Interviewer: The target is putative cysteine-rich receptor-like protein kinase 31 from Arabidopsis thaliana, Gnk2-homologous domain: LEPTHAVYNTMRFQGNLTAYTRTWDAFMNFMFTRVGQTRYLADISPRINQEPLSPDLIYALMQCIPGISSEDCETCLGKCVDDYQSCCNGFIGGVVNKPVCYFRWDGYKY

The starting binder is a nanobody, numbered sequentially: QVQLQESGGGLVQAGGSLRLSCAASGNTSNIYRVGWYRQAPGKEREFVAAIYIRGGTDYADSVKGRFTISRDNAKNTVYLQMNSLKPEDTAVYYCASNSGSYWGQGTQVTVSS

The two are predicted to dock like this:
Amino acid sequence: LEPTHAVYNTMRFQGNLTAYTRTWDAFMNFMFTRVGQTRYLADISPRINQEPLSPDLIYALMQCIPGISSEDCETCLGKCVDDYQSCCNGFIGGVVNKPVCYFRWDGYKY
Amino acid sequence: QVQLQESGGGLVQAGGSLRLSCAASGNTSNIYRVGWYRQAPGKEREFVAAIYIRGGTDYADSVKGRFTISRDNAKNTVYLQMNSLKPEDTAVYYCASNSGSYWGQGTQVTVSS
């Protein structure tokens, strides 16, 4: 199996990071409670609503290969999110690709 | 806000066992992951173990087979059972919600040789 491949947009969210984190956690919880059964989920976050020039929506896509359990899908995607948050919290987009799952997110100003 | 409180640390002989607890309180409805991390003096904080909403777990290679993470949802508490402890496991152990949104204060684990 291929090792993790990750690419991050190095621009950081420049608004209220507490609001960003709150929105991120709620959005990731929403995604994780659902994606294990669907194997694929793409959605947008609630509006962050904190800064006029910073992204105020997060798009995320989560996908697992067919044939793995919902627990293994959740675990793989959770590792992707943790990889991002551990190194690069606040970066406004990126892709983390692992052998059995794929995670992408992008910040948008709307 | 989420508050996390670790407990269960202490001094133990090599080969011994300890069980750490991480109790969560406050607004816990958006916790999808709880992780344990540790930091030895002069070293970077490192990942130890994590547990996810559906019960999936992840472990650092250095602790696989010796440590077990588990959760009691009724008590909002995550446990780290640490067996076959080695002196190199000596560190302050922290729990964190999600991927570091909130952190506990830490509990000291000291493994004597």
């Amino acid at each position: 199996l291929e090792p993790t491949h990750a690419v991050y947009n190095t621009m950081r969210f420049q608004g209220n990071l507490t609001a960003y984190t709150r929105t991120w956690d709620a959005f990731m919880n929403f995604m994780f409670t659902r994606v294990g059964q669907t194997r694929y989920l793409a959605d947008i976050s609630p509006r962050i609503n904190q800064e006029p020039l910073s992204p105020d929506l997060i798009y995320a896509l989560m996908q697992c290969i067919p044939g793995i359990s919902s627990e293994d899908c959740e675990t793989c995607l959770g590792k992707c999110v943790d990889d991002y948050q551990s190194c690069c919290n606040g970066f406004i987009g990126g892709v983390v690709n692992k052998p059995v799952c794929y995670f992408r997110w992008d910040g948008y100003k709307y | 806000q989420v508050q996390l409180q670790e407990s269960g640390g202490g001094l133990v002989q090599a080969g011994g066992s300890l069980r750490l607890s991480c109790a969560a309180s406050g607004n816990t409805s958006n916790i999808y992951r709880v992780g344990w991390y540790r930091q030895a003096p002069g070293k970077e904080r490192e990942f130890v173990a994590a547990i996810y909403i559906r019960g999936g777990t992840d472990y650092a290679d250095s602790v696989k087979g010796r440590f077990t993470i588990s959760r009691d949802n009724a008590k909002n508490t995550v446990y780290l059972q640490m067996n076959s402890l080695k002196p190199e496991d000596t560190a302050v152990y922290y729990c964190a919600s999600n991927s570091g949104s909130y952190w506990g204060q830490g509990t000291q684990v000291t493994v004597s040789s």

Designer: All structures and binding changes here are computed, not measured.

Interviewer: Binder N30 rests on target D25 and A26. In CDR2, Y52 contacts target E74, T75, G78 and K79, and I53 contacts E74. Does N30T with Y52F and I53V improve binding?

Designer: Yes, predicted binding goes up, making this the running best. T30 only grazes the target, F52 keeps E74 and G78, and V53 reaches target F32. Binder I31 and G55 gain backbone hydrogen bonds, though S99 loses its bond to target D82. Smaller side chains may seat the loops better, but no single mutation can take the credit.

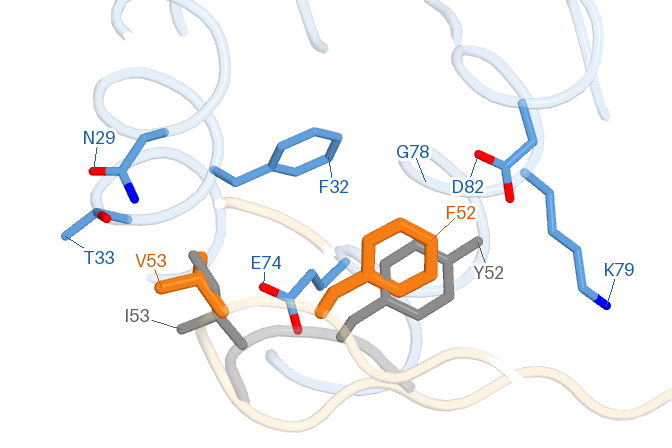
Y52F and I53V near target F32, E74 and G78, with old side chains gray, new ones orange and target residues blue. Dashes in these pictures mark polar contacts in a single prediction; the discussion ignores those that don't recur across predictions.

Interviewer: Binder R33 forms a salt bridge with target D82, and V53 touches target F32 and E74. How would R33E with V53I change the interaction?

Designer: It would weaken it greatly, with no reliable pose predicted. Isoleucine is tolerated in the starting design, so I suspect the glutamate, which would face another acid.

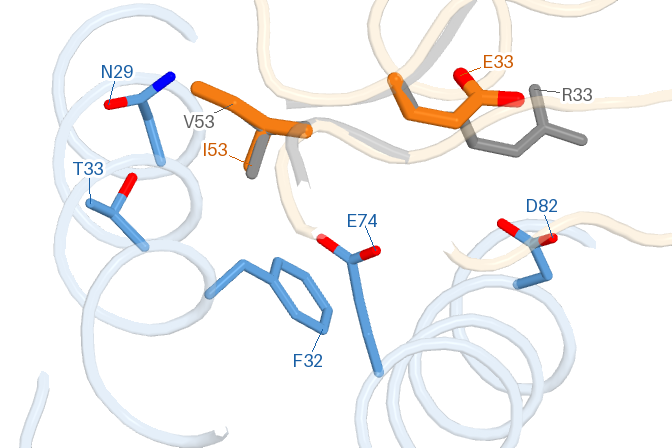
V53I and R33E overlaid on the earlier pose, near target F32, E74 and D82.

Interviewer: The backbones of binder I31 and G56 bond to target N29 and E74 respectively, while F52 lies against E74 and G78. Evaluate I31R, F52Y and G56P together.

Designer: Predicted affinity decreases sharply, and the binder's placement becomes uncertain. Proline lacks an amide hydrogen and restricts the backbone, which could disrupt the bond to E74, although the other mutations may contribute.

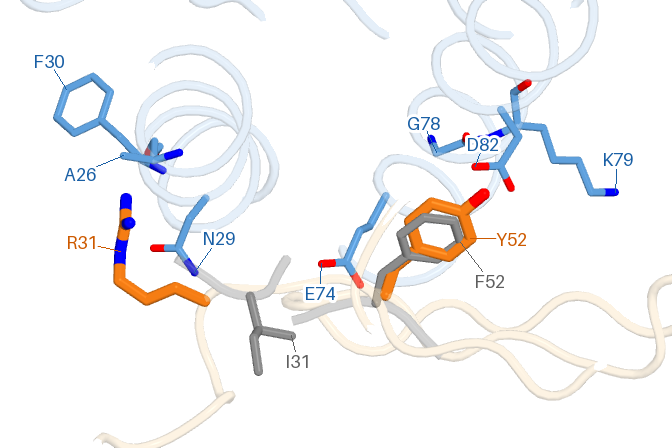
F52Y and I31R overlaid on the earlier pose, near target N29, E74 and G78.

Interviewer: Binder Y32 sits against target D25, M28, N29, F32 and V81, and S99 in CDR3 bonds to target Q85. Is Y32P with S99N an upgrade?

Designer: No, it's a large predicted downgrade, without a trustworthy pose. Proline probably cannot cover that partly hydrophobic patch as an aromatic ring does. The asparagine's share is unknown.

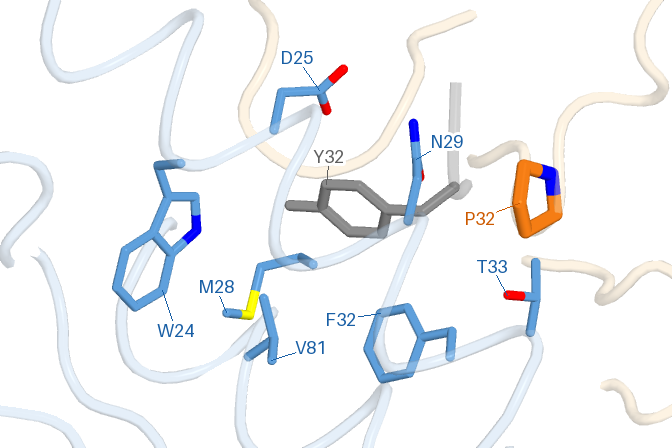
Y32P near target M28, F32 and V81.

Interviewer: With S99R alone replacing that serine beside target Q85, does the binder hold on as well?

Designer: Yes, about as well in the model, so serine stays. Arginine still leans on Q85 but loses the hydrogen bond. Its flexible chain presumably finds room without adding much.

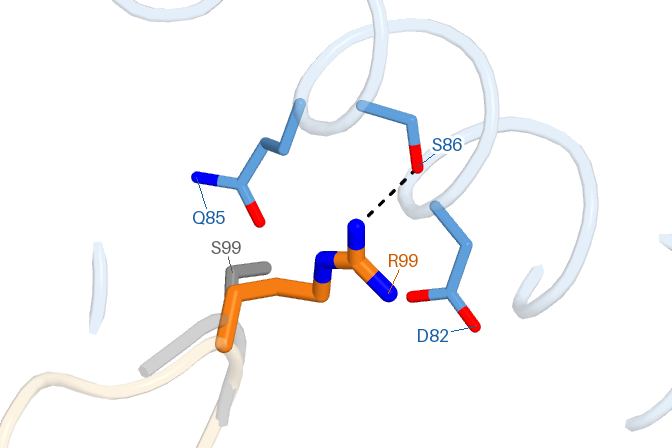
S99R near target D82, Q85 and S86.

Interviewer: Binder R54 touches target T33 and E74, bonding to T33's backbone and, through its own backbone, to E74. Up, down or flat for R54A?

Designer: Up, by prediction, and it becomes the running best. Alanine keeps the backbone bond to E74, and binder V53 now touches target T33. The backbone seems to be what matters here, and the long arginine may cost more to immobilize than its contacts repay.

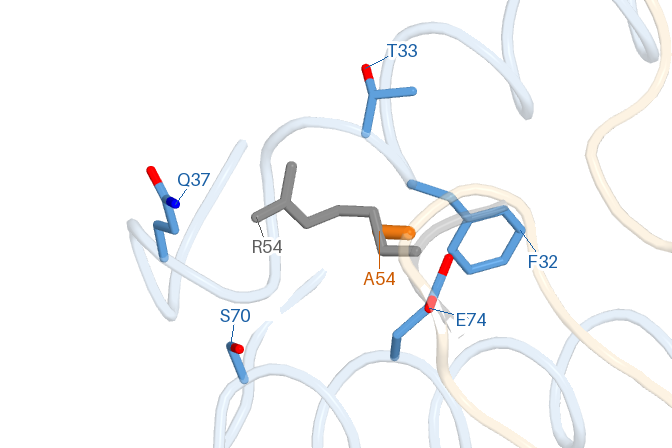
R54A near target T33 and E74.

Interviewer: Binder G56 also bonds to target E74 through its backbone. Does G56Y make it bind better?

Designer: No, predicted binding is far worse. Tyrosine reaches target T75 and K79, but the backbone bonds from binder positions 53 and 56 to E74 disappear, and F52 loses E74 and T75. The ring probably displaces the loop.

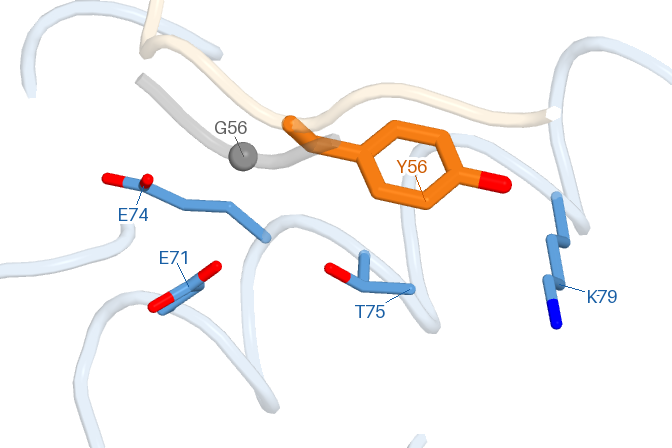
G56Y near target E74, T75 and K79.

Interviewer: Binder Y32 covers the patch around target M28, G55's backbone bonds to target E74, and D58 pairs with target K79. What would Y32F, G55N and D58N do?

Designer: They would weaken the modelled interaction. N55 keeps the backbone bond, but binder F32 no longer reaches target V81, and N58 trades the salt bridge for a hydrogen bond to target D82. Either loss could be responsible.

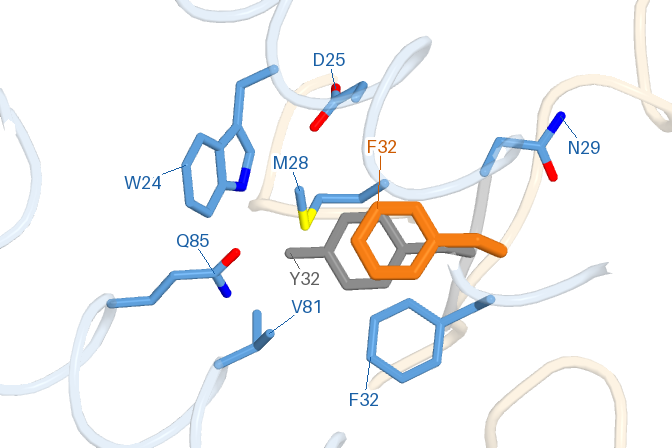
Y32F near target M28, F32 and V81.

Interviewer: Binder A54 and T57 make backbone bonds to target E74 and T75 respectively. How do A54E and T57D affect affinity?

Designer: Computed affinity decreases steeply, and no convincing pose emerges. Both add negative charge near target E74, so repulsion is a plausible cause.

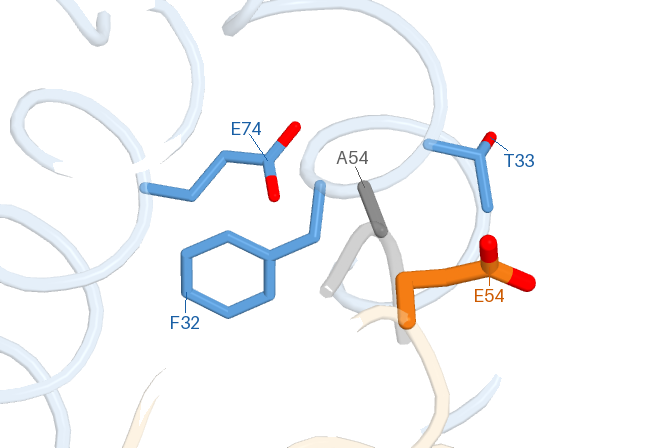
A54E near target F32, T33 and E74.

Interviewer: Binder Y32 spans target D25, M28, N29, F32 and V81, while S101 in CDR3 bonds to D25. Is Y32W with S101V an upgrade?

Designer: Yes, it's a predicted upgrade and the new running best. Tryptophan keeps those contacts, adds target D82 and hydrogen-bonds to D25. V101 moves onto target T21, and binder S99 regains its bond to D82. The larger ring, with its hydrogen-bond donor, seems suited to a greasy patch edged by acids, though valine may also help.

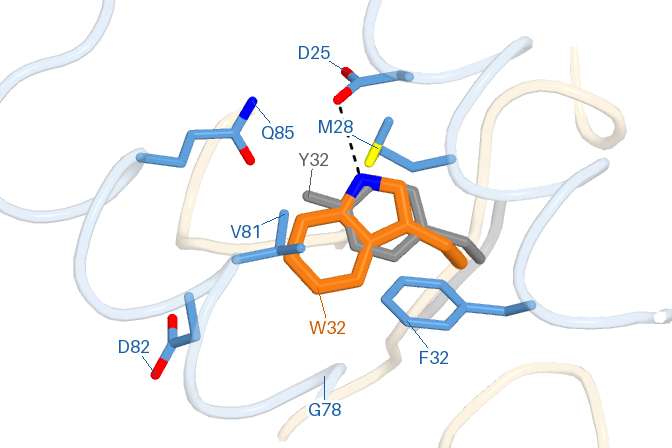
Y32W near target D25, M28, F32 and D82.

Interviewer: Binder G56 bonds to target E74, and N98 to target D25. Does a mutant with G56Y and N98D hold on as well?

Designer: No, it's expected to hold on far less well, and its pose is unresolved. G56Y already hurts alone, and aspartate beside D25 may add repulsion.

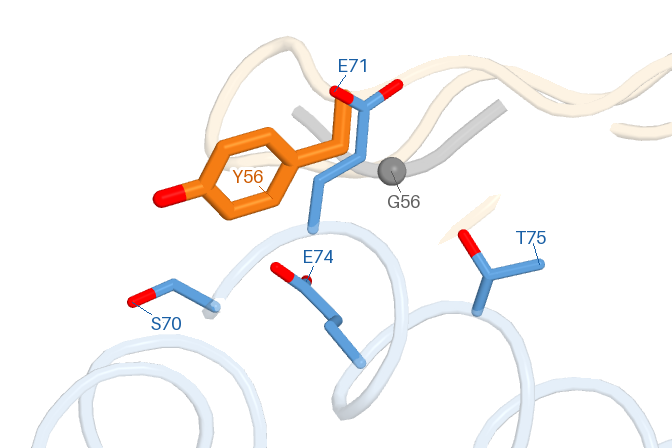
G56Y near target E71, E74 and T75.

Interviewer: Binder W32 lies across the patch between target D25 and D82. Up, down or flat for W32R?

Designer: Far down in the prediction, with no dependable pose. Despite the nearby acids, a positive charge apparently cannot replace a broad ring against target M28, F32 and V81.

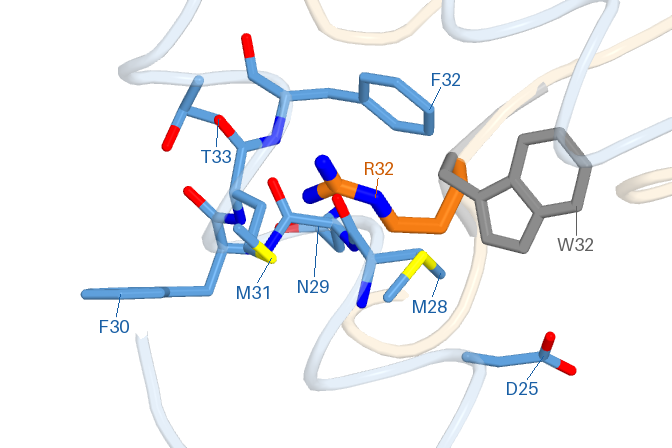
W32R overlaid on the earlier pose, near target D25, M28 and F32.

Interviewer: Binder V53 nestles against target F32 and T33, its backbone bonded to E74. Does V53T bind better?

Designer: No, predicted binding stays about the same, so valine remains. The similarly shaped threonine keeps T33 and E74 and bonds to target N29, but it leaves target F32, and binder I31 loses its own bond to N29. These changes may cancel.

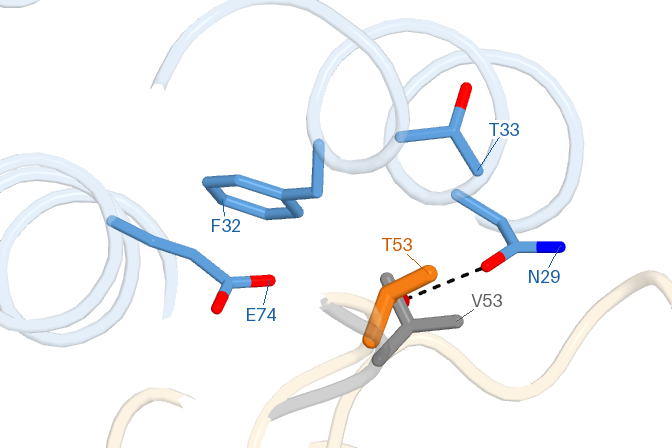
V53T near target N29, F32 and T33.

Interviewer: Binder W32 and V53 both touch target F32, and W32 bonds to target D25. How would W32F with V53L change things?

Designer: They would greatly weaken predicted binding, leaving the pose in doubt. Phenylalanine offers less surface and no donor for D25, while leucine may fit poorly. I can't separate the two.

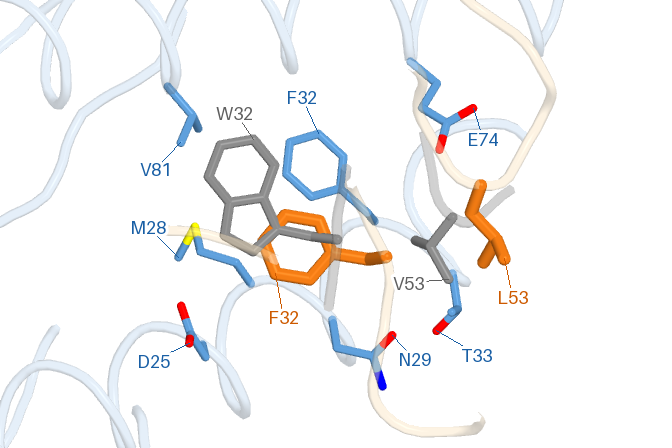
W32F and V53L near target D25, F32 and T33.

Interviewer: Binder S29 in CDR1 makes a backbone bond to target N29. Evaluate S29L.

Designer: There's no discernible effect on predicted affinity, and serine stays. Leucine loses that bond and just brushes target D25, A26 and N29, suggesting a peripheral position.

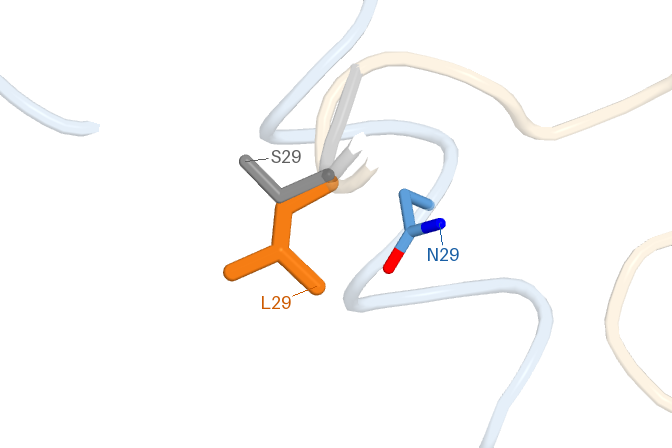
S29L near target N29.

Interviewer: Binder T28 skims target N29, F52 lies on target E74, T75 and G78, and D58 pairs with target K79. Is T28Q with F52K and D58E an upgrade?

Designer: No, the model makes it a major downgrade and finds no credible pose. Lysine gives up the flat ring against the helix, and glutamate may be too long for the K79 pairing, but neither is tested alone.

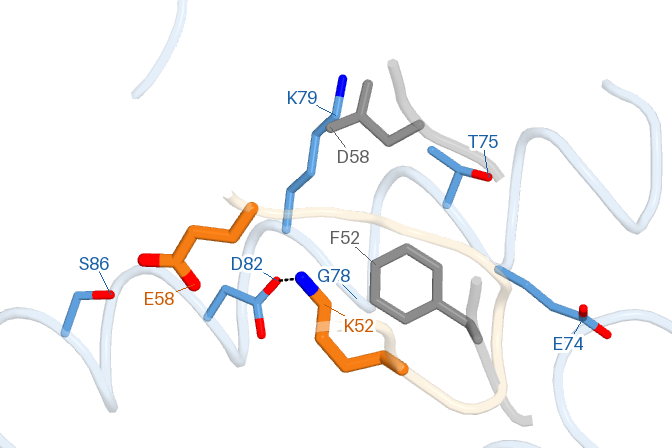
F52K and D58E near target E74, G78 and K79.

Interviewer: Binder S99 now bonds to target D82 and Q85 and touches S86. Does S99T hold on as well?

Designer: No, it's predicted to hold on less well. Threonine still touches D82 and Q85, but both hydrogen bonds and the S86 contact go. Since the longer arginine is tolerated in an earlier design, branching near the backbone may matter more than size.

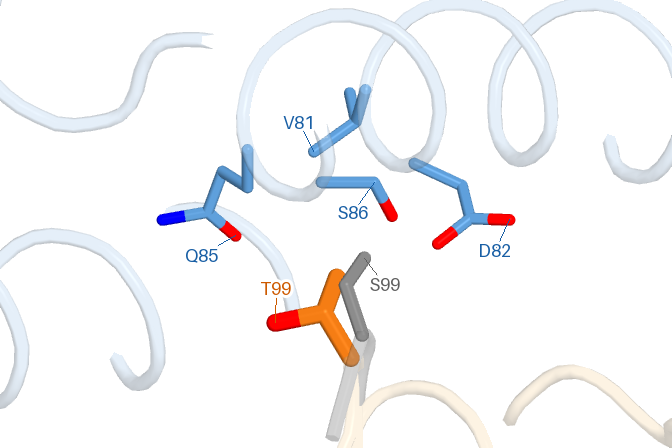
S99T near target D82, Q85 and S86.

Interviewer: Binder S29 bonds to target N29, T30 rests on target D25 and A26, and S99 bonds to target D82 and Q85. Up, down or flat for S29Q, T30S and S99V?

Designer: Down, by a large predicted margin. Q29 keeps the backbone bond, S30 makes only faint contact, and V99 loses both hydrogen bonds. Binder W32 also leaves D82. This fits the branching idea, though the CDR1 mutations may contribute.

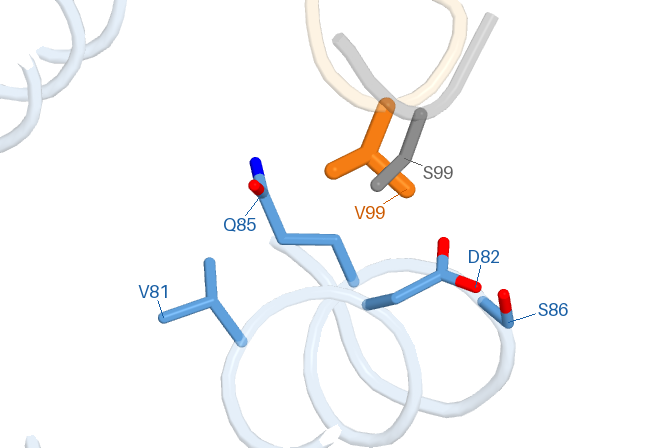
S99V near target D82, Q85 and S86.

Interviewer: Binder D58 makes the salt bridge to target K79. Does D58S improve binding?

Designer: No, computed binding is much worse. Serine scarcely reaches target T75 and K79, and binder W32 loses target D82. The charge pair probably anchors this side of the interface.

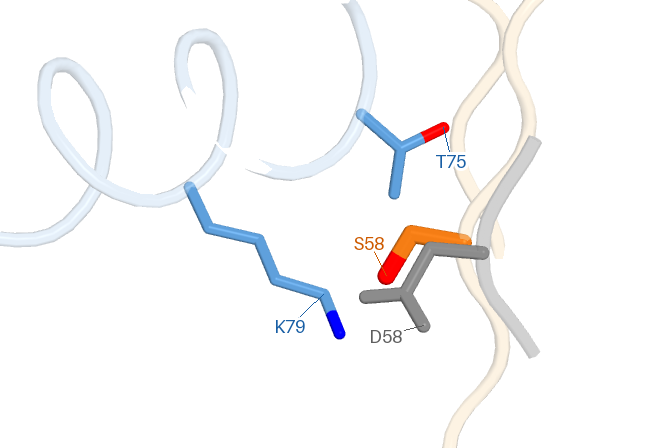
D58S near target T75 and K79.

Interviewer: Which design comes out best overall?

Designer: The one carrying N30T, Y32W, Y52F, I53V, R54A and S101V. It has a confidently modelled interface and is predicted to bind far better than the start: QVQLQESGGGLVQAGGSLRLSCAASGNTSTIWRVGWYRQAPGKEREFVAAIFVAGGTDYADSVKGRFTISRDNAKNTVYLQMNSLKPEDTAVYYCASNSGVYWGQGTQVTVSS

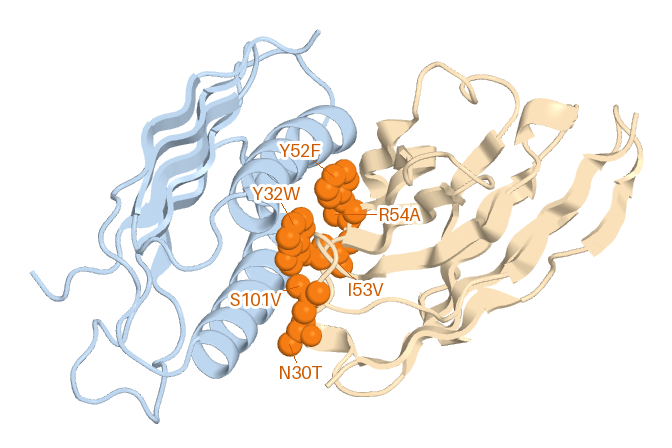
The final complex, target pale blue and binder pale orange, with side chains that differ from the start as orange spheres.

Interviewer: What does this target want from a binder?

Designer: The predictions favor a large aromatic at binder position 32, with tryptophan in the best design, covering target M28, F32 and V81 and bonding to D25. They favor a compact CDR2 whose backbone grips target E74 and T75, with phenylalanine at 52, valine or threonine at 53, alanine at 54 and glycine at 56. Binder D58 should keep its salt bridge to target K79, and R33 probably its bridge to D82. Serine suits binder position 99, beside target D82 and Q85, while position 29 looks more tolerant.

They disfavor bulk at binder position 56, arginine at 32, branching near the backbone at 99, and losing the charge at 58. Prolines at 32 or 56 and new acids facing target D25, E74 or D82 also look harmful, though that evidence comes only from combined mutations.